Nanobody design against a DUF1488 domain-containing protein from Bradyrhizobium

An aspartate is the landmark of this site on the Bradyrhizobium DUF1488 domain-containing protein, a negative charge on a helix beside strands rich in isoleucine. The structures and shifts in binding described here all come from computation, not measurement.

Target sequence: MDGFKIKIARIEIISPNERGEDLRLAFQFESDQTSFSLPVFLNSREFDDTEVVEVARSKLYEVFRQLCDQCKVWQLSDDERRKLASINARPAS

Starting nanobody: QVQLQESGGGLVQAGGSLRLSCAASGSIEDGDIITWYRQAPGKQREWVATMFGVDIIRYASSVEGRFTLSRDNAKNTVYLQMNSLKPEDTAVYYCNLADINENYWGQGTQVTVSS

Modelled complex:
Amino acid sequence: MDGFKIKIARIEIISPNERGEDLRLAFQFESDQTSFSLPVFLNSREFDDTEVVEVARSKLYEVFRQLCDQCKVWQLSDDERRKLASINARPAS
Amino acid sequence: QVQLQESGGGLVQAGGSLRLSCAASGSIEDGDIITWYRQAPGKQREWVATMFGVDIIRYASSVEGRFTLSRDNAKNTVYLQMNSLKPEDTAVYYCNLADINENYWGQGTQVTVSS
């Protein structure tokens, strides 16, 4: 199946940063194409302990939405995609 | 779909101890959040303790020093050791597991502390 396997690999208490964030959640993302980790920082005083996951993934959604918007101009046109495919593949004689 | 099963409840005299277990049908991951709640008849559900991952544990002030939360990853089970029990600890105790997608609840186990 396409898509990412997503899990929270670790939760840590840290010294509060300038925004008062004292929780660090390490999210792990894995797919057939790539894998990566992202930290999410939360201020534990802003929510109930049992809401940590919901708050963290809402924050991640906003990050991904912004990145998706920023990367829109990185998309290849159909012509550009065909051009790269011909460079990477040897033509049949 | 994770299923949770609490056990270890029962009737105990004040000052006694019980160990509650919460067994999960699948792996409990280090990033999963495990919470115990309790609910006495006619009262709102009360937070008891939360385990964030493997080493971050928070307790309600009413149970701190008396209750200890722990886990056994090999058995996919979380424990709530309850010492120095008081009549006000009488309640149905519920285990909750939160992963990235969902919250899972057990059916609860009754703890009754007599004077």

Numbering is sequential along each chain, with no antibody scheme. That aspartate, target Asp49, starts out salt-bridged to Arg58 in the binder's CDR2. Binder Ile33, Phe52, Ile56 and Ile100 cover the greasy surface nearby. Both chains have a Thr50. Each mutant builds on the running best and is compared with it.

1. Leucine goes in place of binder Ile100, a CDR3 residue touching target Ile6, Ile8, Phe27 and Arg57. With this change, the interaction is predicted to be undisturbed. Leucine keeps those partners and the backbone hydrogen bond to Arg57, though binder Tyr37 leaves target Thr50. Either branched shape seems to fit, and isoleucine stays.

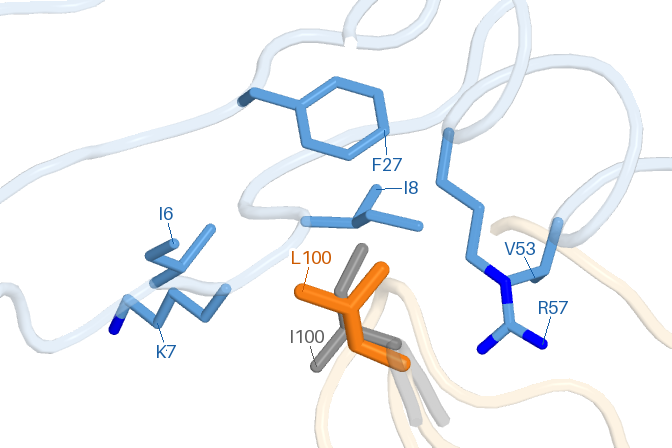
Leucine in place of Ile100 near Ile6, Ile8, Phe27 and Arg57, with the old side chain gray, the new one orange and target residues blue. Throughout, dashed lines are the polar contacts of just the one model drawn; a bond that most other predictions lack is treated as absent in the text.

2. Lysine in place of binder Arg58 alters the salt-bridge partner of target Asp49. My guess is that it leaves predicted binding about unchanged. The pose is uncertain, so the bridge may or may not survive, although the positive charge does. Arginine stays.

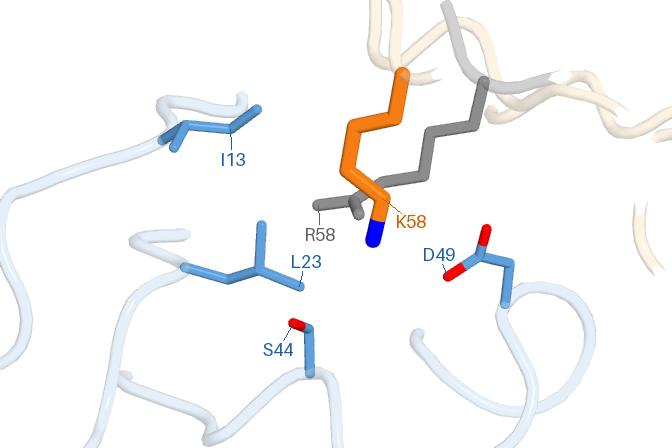
Lysine in place of Arg58, near target Ser44 and Asp49.

3. This mutant has tyrosine in place of binder Arg58, the partner of target Asp49, and phenylalanine in place of CDR3 Asn103, which has no steady contact. Its predicted binding is likely worse than that of the running best. No reliable pose emerges. Losing the charge is a plausible cause, but either change could be responsible, and both are dropped.

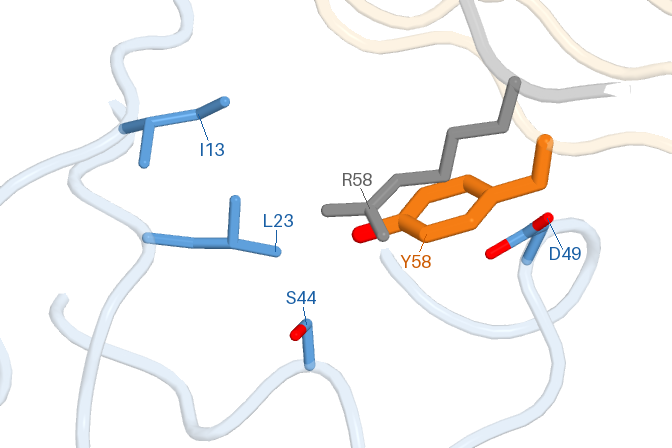
Tyrosine in place of Arg58, near target Leu23, Ser44 and Asp49.

4. Leucine goes in place of CDR2 Phe52, which touches target Ile11, Asp49 and Val52, and lysine in place of binder Ile100, beside target Ile6, Ile8, Phe27 and Arg57. Due to the pair, the modelled interaction is undermined. The pose is doubtful. Lysine may suffer among greasy residues and near an arginine, but the smaller leucine could also contribute. Neither is kept.

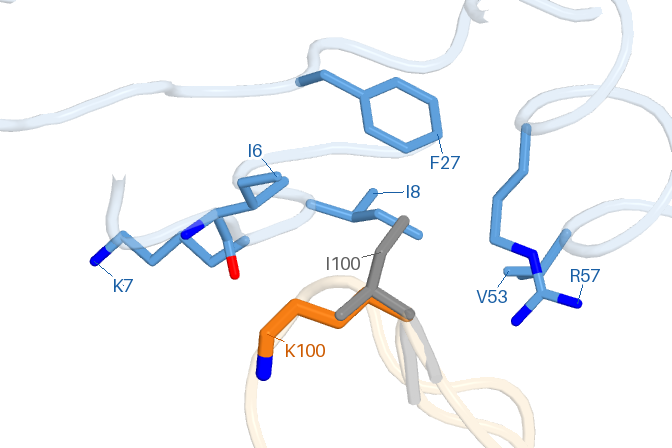
Lysine in place of Ile100, near target Ile6, Ile8, Phe27 and Arg57.

5. Leucine goes in place of CDR1 Ile33, which rests against target Ile11 and Val52. I expect binding to stay about the same. Leucine trades Ile11 for target Thr50 and Val53, while binder Ile100 loses target Ile8. Gains and losses appear to cancel, and isoleucine remains.

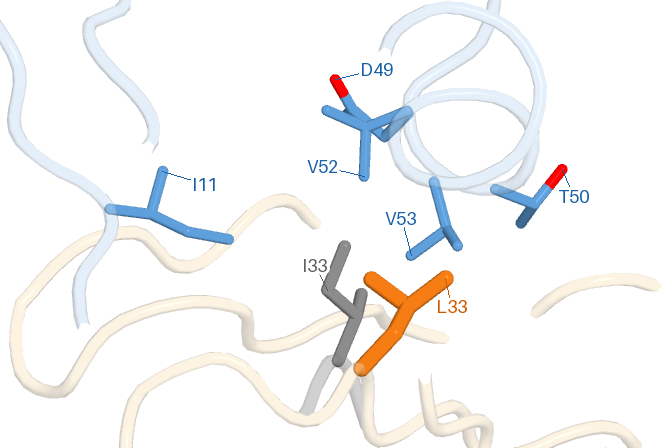
Leucine in place of Ile33, near target Ile11, Thr50, Val52 and Val53.

6. Glutamine in place of CDR1 Glu29 removes a charge that has no steady target partner. Computed binding is likely equal to that of the running best. Glutamine finds no partner either, so the position probably matters little. The change is not kept.

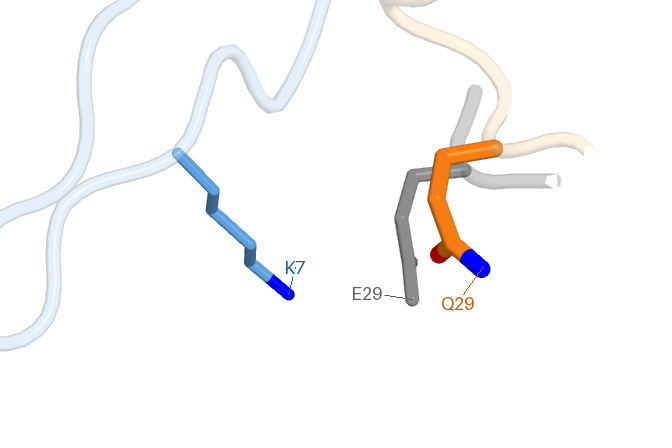
Glutamine in place of Glu29, with target Lys7.

7. Leucine goes in place of CDR1 Gly31, which only grazes target Ile8, Ala9 and Ile11. Due to this change, the predicted interaction is reinforced. Leucine lies along the target strand from Ile8 to Ile11, and binder Arg58 gains a hydrogen bond to target Ser44. Covering the strand probably helps in this pose, and the mutant becomes the running best.

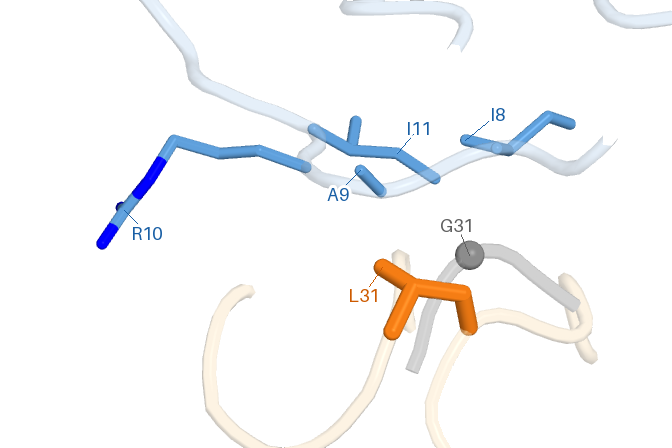
Leucine in place of Gly31, beside target Ile8, Ala9, Arg10 and Ile11.

8. Lysine again goes in place of binder Arg58, which now touches target Ile13, hydrogen-bonds to Ser44 and bridges to Asp49. My guess is that modelled binding hardly moves. Lysine keeps Ile13 and the salt bridge but loses Ser44, suggesting that the charge matters more than that hydrogen bond. Arginine stays.

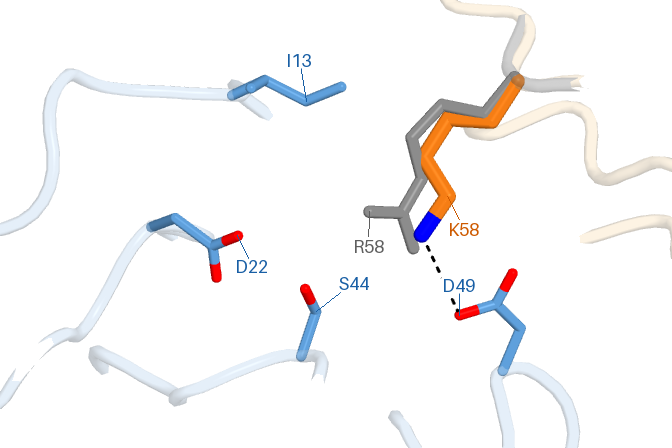
Lysine in place of Arg58, with target Ile13, Asp22, Ser44 and Asp49.

9. Arginine goes in place of binder Phe52, whose ring now meets target Ile11 and Leu23. Predicted binding is likely far worse than that of the running best. The complex cannot be placed with confidence. A charge is probably costly to bury against these hydrocarbon side chains, even with Asp49 nearby. Phenylalanine stays.

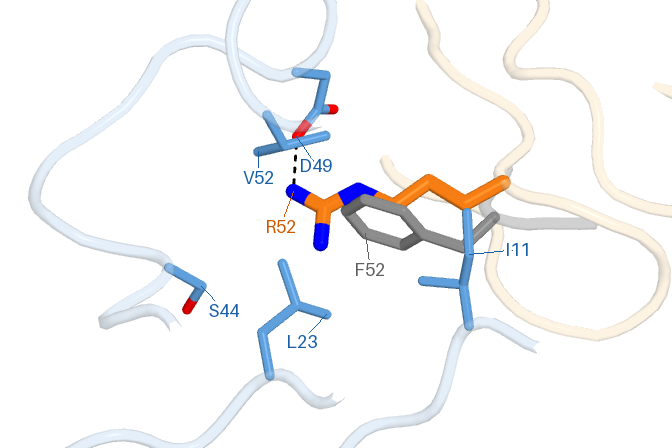
Arginine in place of Phe52, near target Ile11, Leu23, Asp49 and Val52.

10. Threonine goes in place of CDR2 Ile56, which touches target Glu12 and Ile13, and glutamine in place of CDR3 Ala98, which just brushes target Thr50. Due to the pair, the computed interaction is reinforced. Threonine keeps Ile13, while glutamine lies against target Thr50 and Val53 and hydrogen-bonds to the backbone of Asp49 and Val53. Binder Phe52 gains target Ile13, Arg58 gains a salt bridge to target Asp22, and Leu31 loses target Ile11. The new polar links may explain the result, but neither change is isolated. Both are carried forward.

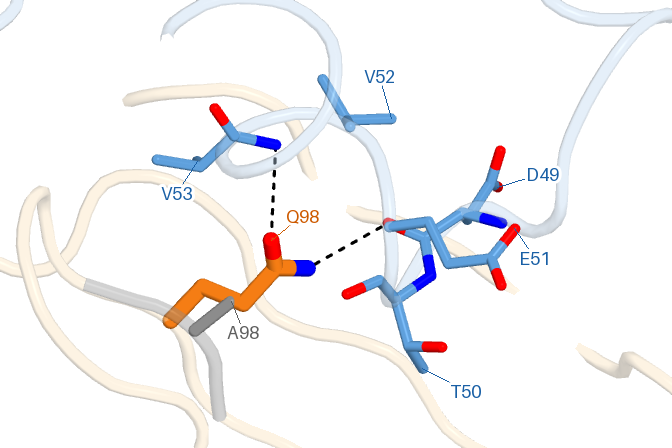
Glutamine in place of Ala98, beside target Asp49, Thr50 and Val53.

11. Glycine returns in place of binder Leu31, which by now has no steady target contact. I expect this to strengthen binding. Glycine only skims target Ile8 and Ile11, so the contacts offer little explanation. Leucine's earlier benefit may have depended on a pose that has since shifted. Glycine is carried forward.

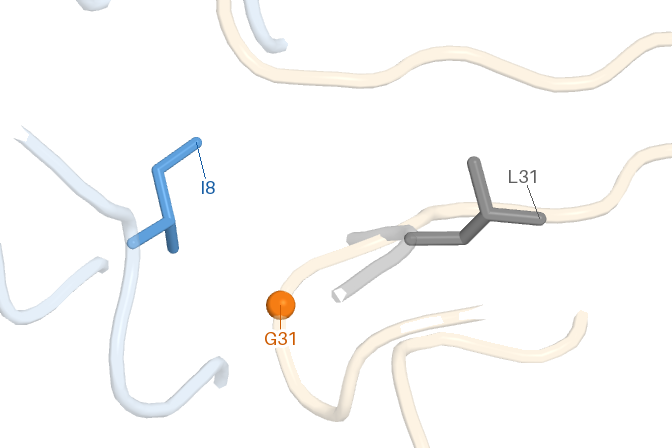
Glycine in place of Leu31 near target Ile8, with the old binder laid onto the new pose.

12. Tryptophan goes in place of CDR2 Asp55, which has no lasting target contact. Predicted binding is likely better than that of the running best. The indole spreads over target Ala9, Arg10 and Ile11, and binder Thr35 picks up target Thr50. A broad ring presumably buries strand surface that aspartate leaves open. Tryptophan is kept.

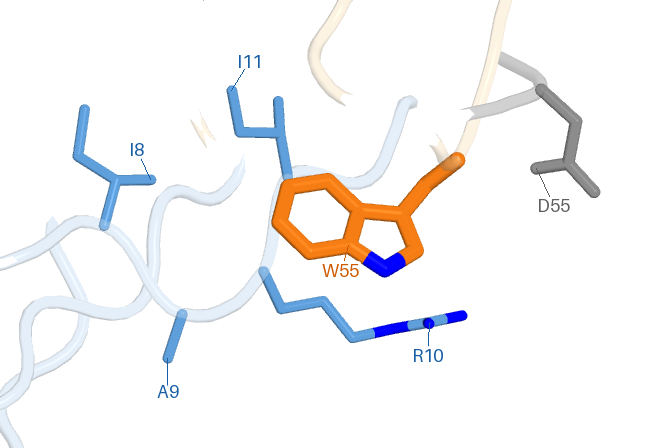
Tryptophan in place of Asp55, beside target Ala9, Arg10 and Ile11.

13. Glutamine goes in place of CDR1 Thr35, which touches target Thr50, and histidine in place of binder Gln98, now hydrogen-bonded to the backbone of target Asp49, Val52 and Val53. Due to the two changes, the modelled interaction is undermined. Gln35 bonds to the Asp49 backbone and His98 to target Glu54, but Gln98's backbone links vanish. Binder Trp47 also loses its hydrogen bond to Asp49, and Arg58 its bridge to target Asp22. The exchange looks unfavorable, though blame cannot be divided. Both changes are dropped.

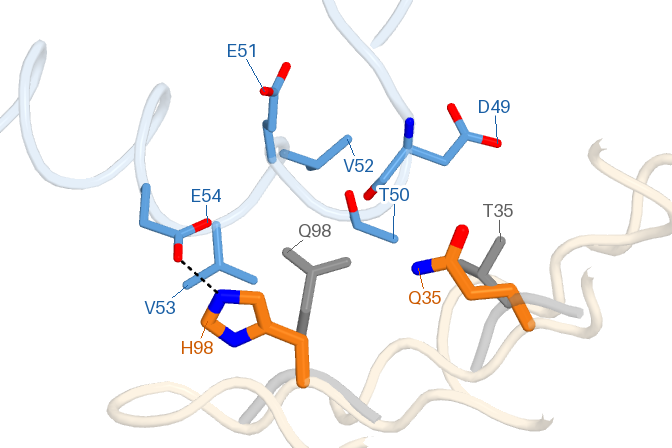
Glutamine in place of Thr35 and histidine in place of Gln98, along target Asp49 to Glu54.

14. Isoleucine goes in place of the binder's CDR2 Thr50, which hydrogen-bonds to target Asp49. My guess is that it greatly weakens predicted binding. Isoleucine touches target Asp49 and Thr50, but the hydrogen bond is gone, as is the one from binder Trp47. New nonpolar contacts apparently cannot make up for a carboxylate stripped of polar partners. Threonine stays.

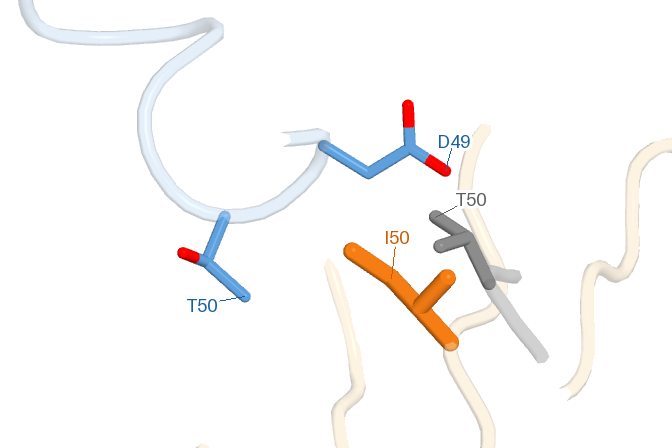
Isoleucine in place of binder Thr50, facing target Asp49 and Thr50.

15. Serine goes in place of binder Gln98, which lies against target Thr50 and Val53 and bonds to the helix backbone. Computed binding is likely level with that of the running best. Serine hydrogen-bonds to the backbone of target Thr50, and binder Phe52 gains target Asp49. A small polar residue that still reaches the backbone seems sufficient, but glutamine remains.

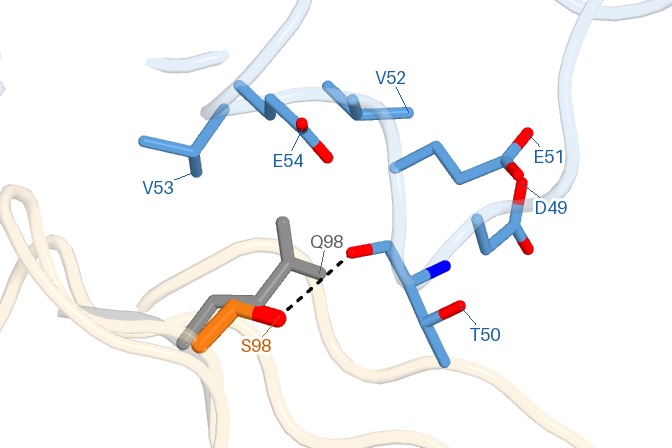
Serine in place of Gln98, beside target Asp49, Thr50 and Val53.

16. Serine goes in place of binder Trp55, which covers target Ala9, Arg10 and Ile11, and isoleucine in place of binder Thr56, which touches target Ile13. Due to the pair, the predicted interaction is severely undermined. Serine scarcely reaches Ile11, while isoleucine spans Ile11 to Ile13. Binder Phe52 shifts from target Ile13 and Leu23 toward Asp49 and Val52. Losing the indole probably matters, given mutant 12, but isoleucine may share the blame. Neither is kept.

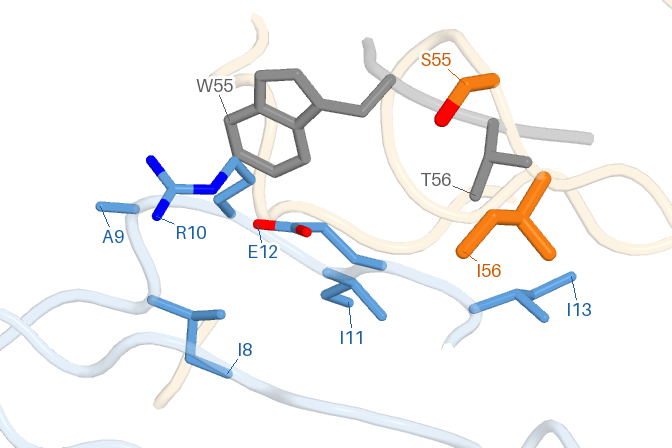
Serine in place of Trp55 and isoleucine in place of Thr56, along target Ala9 to Ile13.

17. Tyrosine goes in place of binder Gln98, the partner of the target's helix backbone. I expect binding to weaken sharply. The ring touches target Thr50, Val53 and Glu54 but makes no backbone hydrogen bonds. Binder Arg58 loses target Asp22, and Asn103 its bond to the backbone of target Thr50. As with histidine, a rigid ring seems ill suited where glutamine or serine can reach the backbone. Glutamine stays.

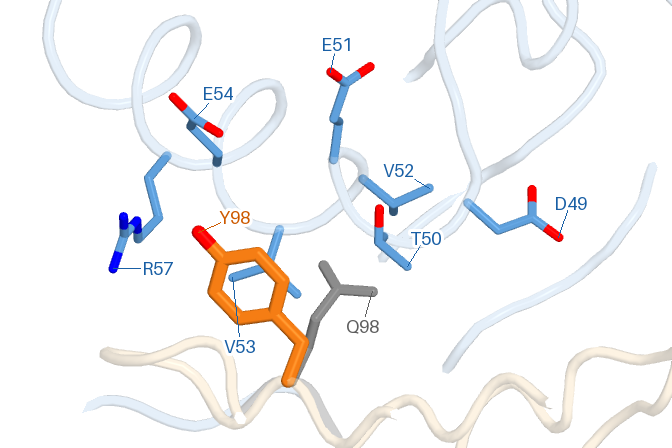
Tyrosine in place of Gln98, against target Thr50, Val53 and Glu54.

18. Glutamine goes in place of CDR3 Asp99, which grazes target Val53, and serine in place of binder Asn103, which hydrogen-bonds to the backbone of target Thr50. Predicted binding is likely better than that of the running best. Glutamine still only grazes Val53 and serine has no steady partner, so the contacts do not explain the gain. Shedding a negative charge near an acidic helix might help, but neither change is tested alone. Both are kept.

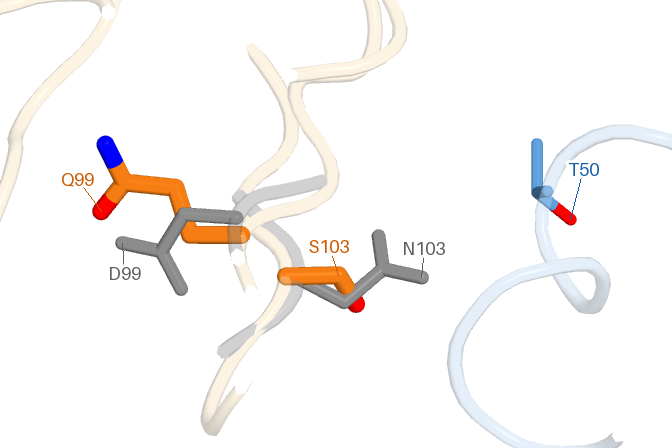
Glutamine in place of Asp99 and serine in place of Asn103, with target Thr50.

Mutant 18 is the best design overall, with a confidently modelled interface and far better predicted binding than the start. It carries Trp55, Thr56, Gln98, Gln99 and Ser103, with position 31 back at glycine.

Final nanobody: QVQLQESGGGLVQAGGSLRLSCAASGSIEDGDIITWYRQAPGKQREWVATMFGVWTIRYASSVEGRFTLSRDNAKNTVYLQMNSLKPEDTAVYYCNLQQINESYWGQGTQVTVSS

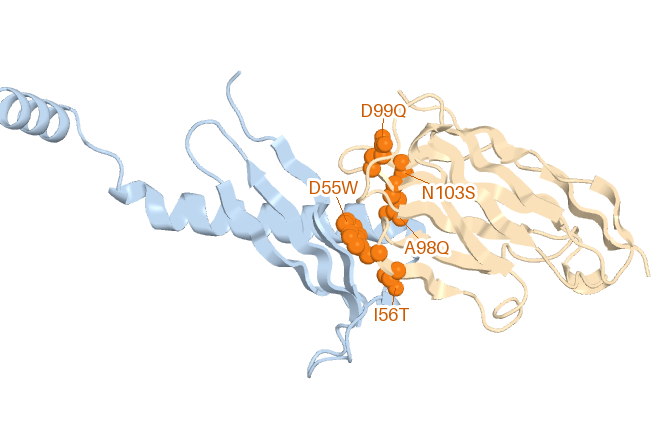
The final complex, with the target pale blue, the binder pale orange and side chains that differ from the start as orange spheres.

The predictions favor polar partners around target Asp49: hydrogen bonds from binder Thr50 and Trp47, and a positive charge at binder position 58, where arginine also reaches target Asp22 and Ser44. The adjoining helix backbone suits glutamine or serine at binder position 98.

Over the strands, they favor hydrophobic cover: binder Trp55 across target Ala9 to Ile11, Phe52 against target Ile11, Ile13 and Leu23, and isoleucine or leucine at binder positions 33 and 100. Backbone hydrogen bonds from binder Ile100 and Asn101 hold target Arg57. Thr56, Gln99 and Ser103 enter only in paired changes, so their individual worth is unknown.

The predictions argue most clearly against arginine at binder position 52, isoleucine at 50 and tyrosine at 98. Paired changes also cast doubt on lysine at 100, losing the charge at 58 and shrinking Trp55.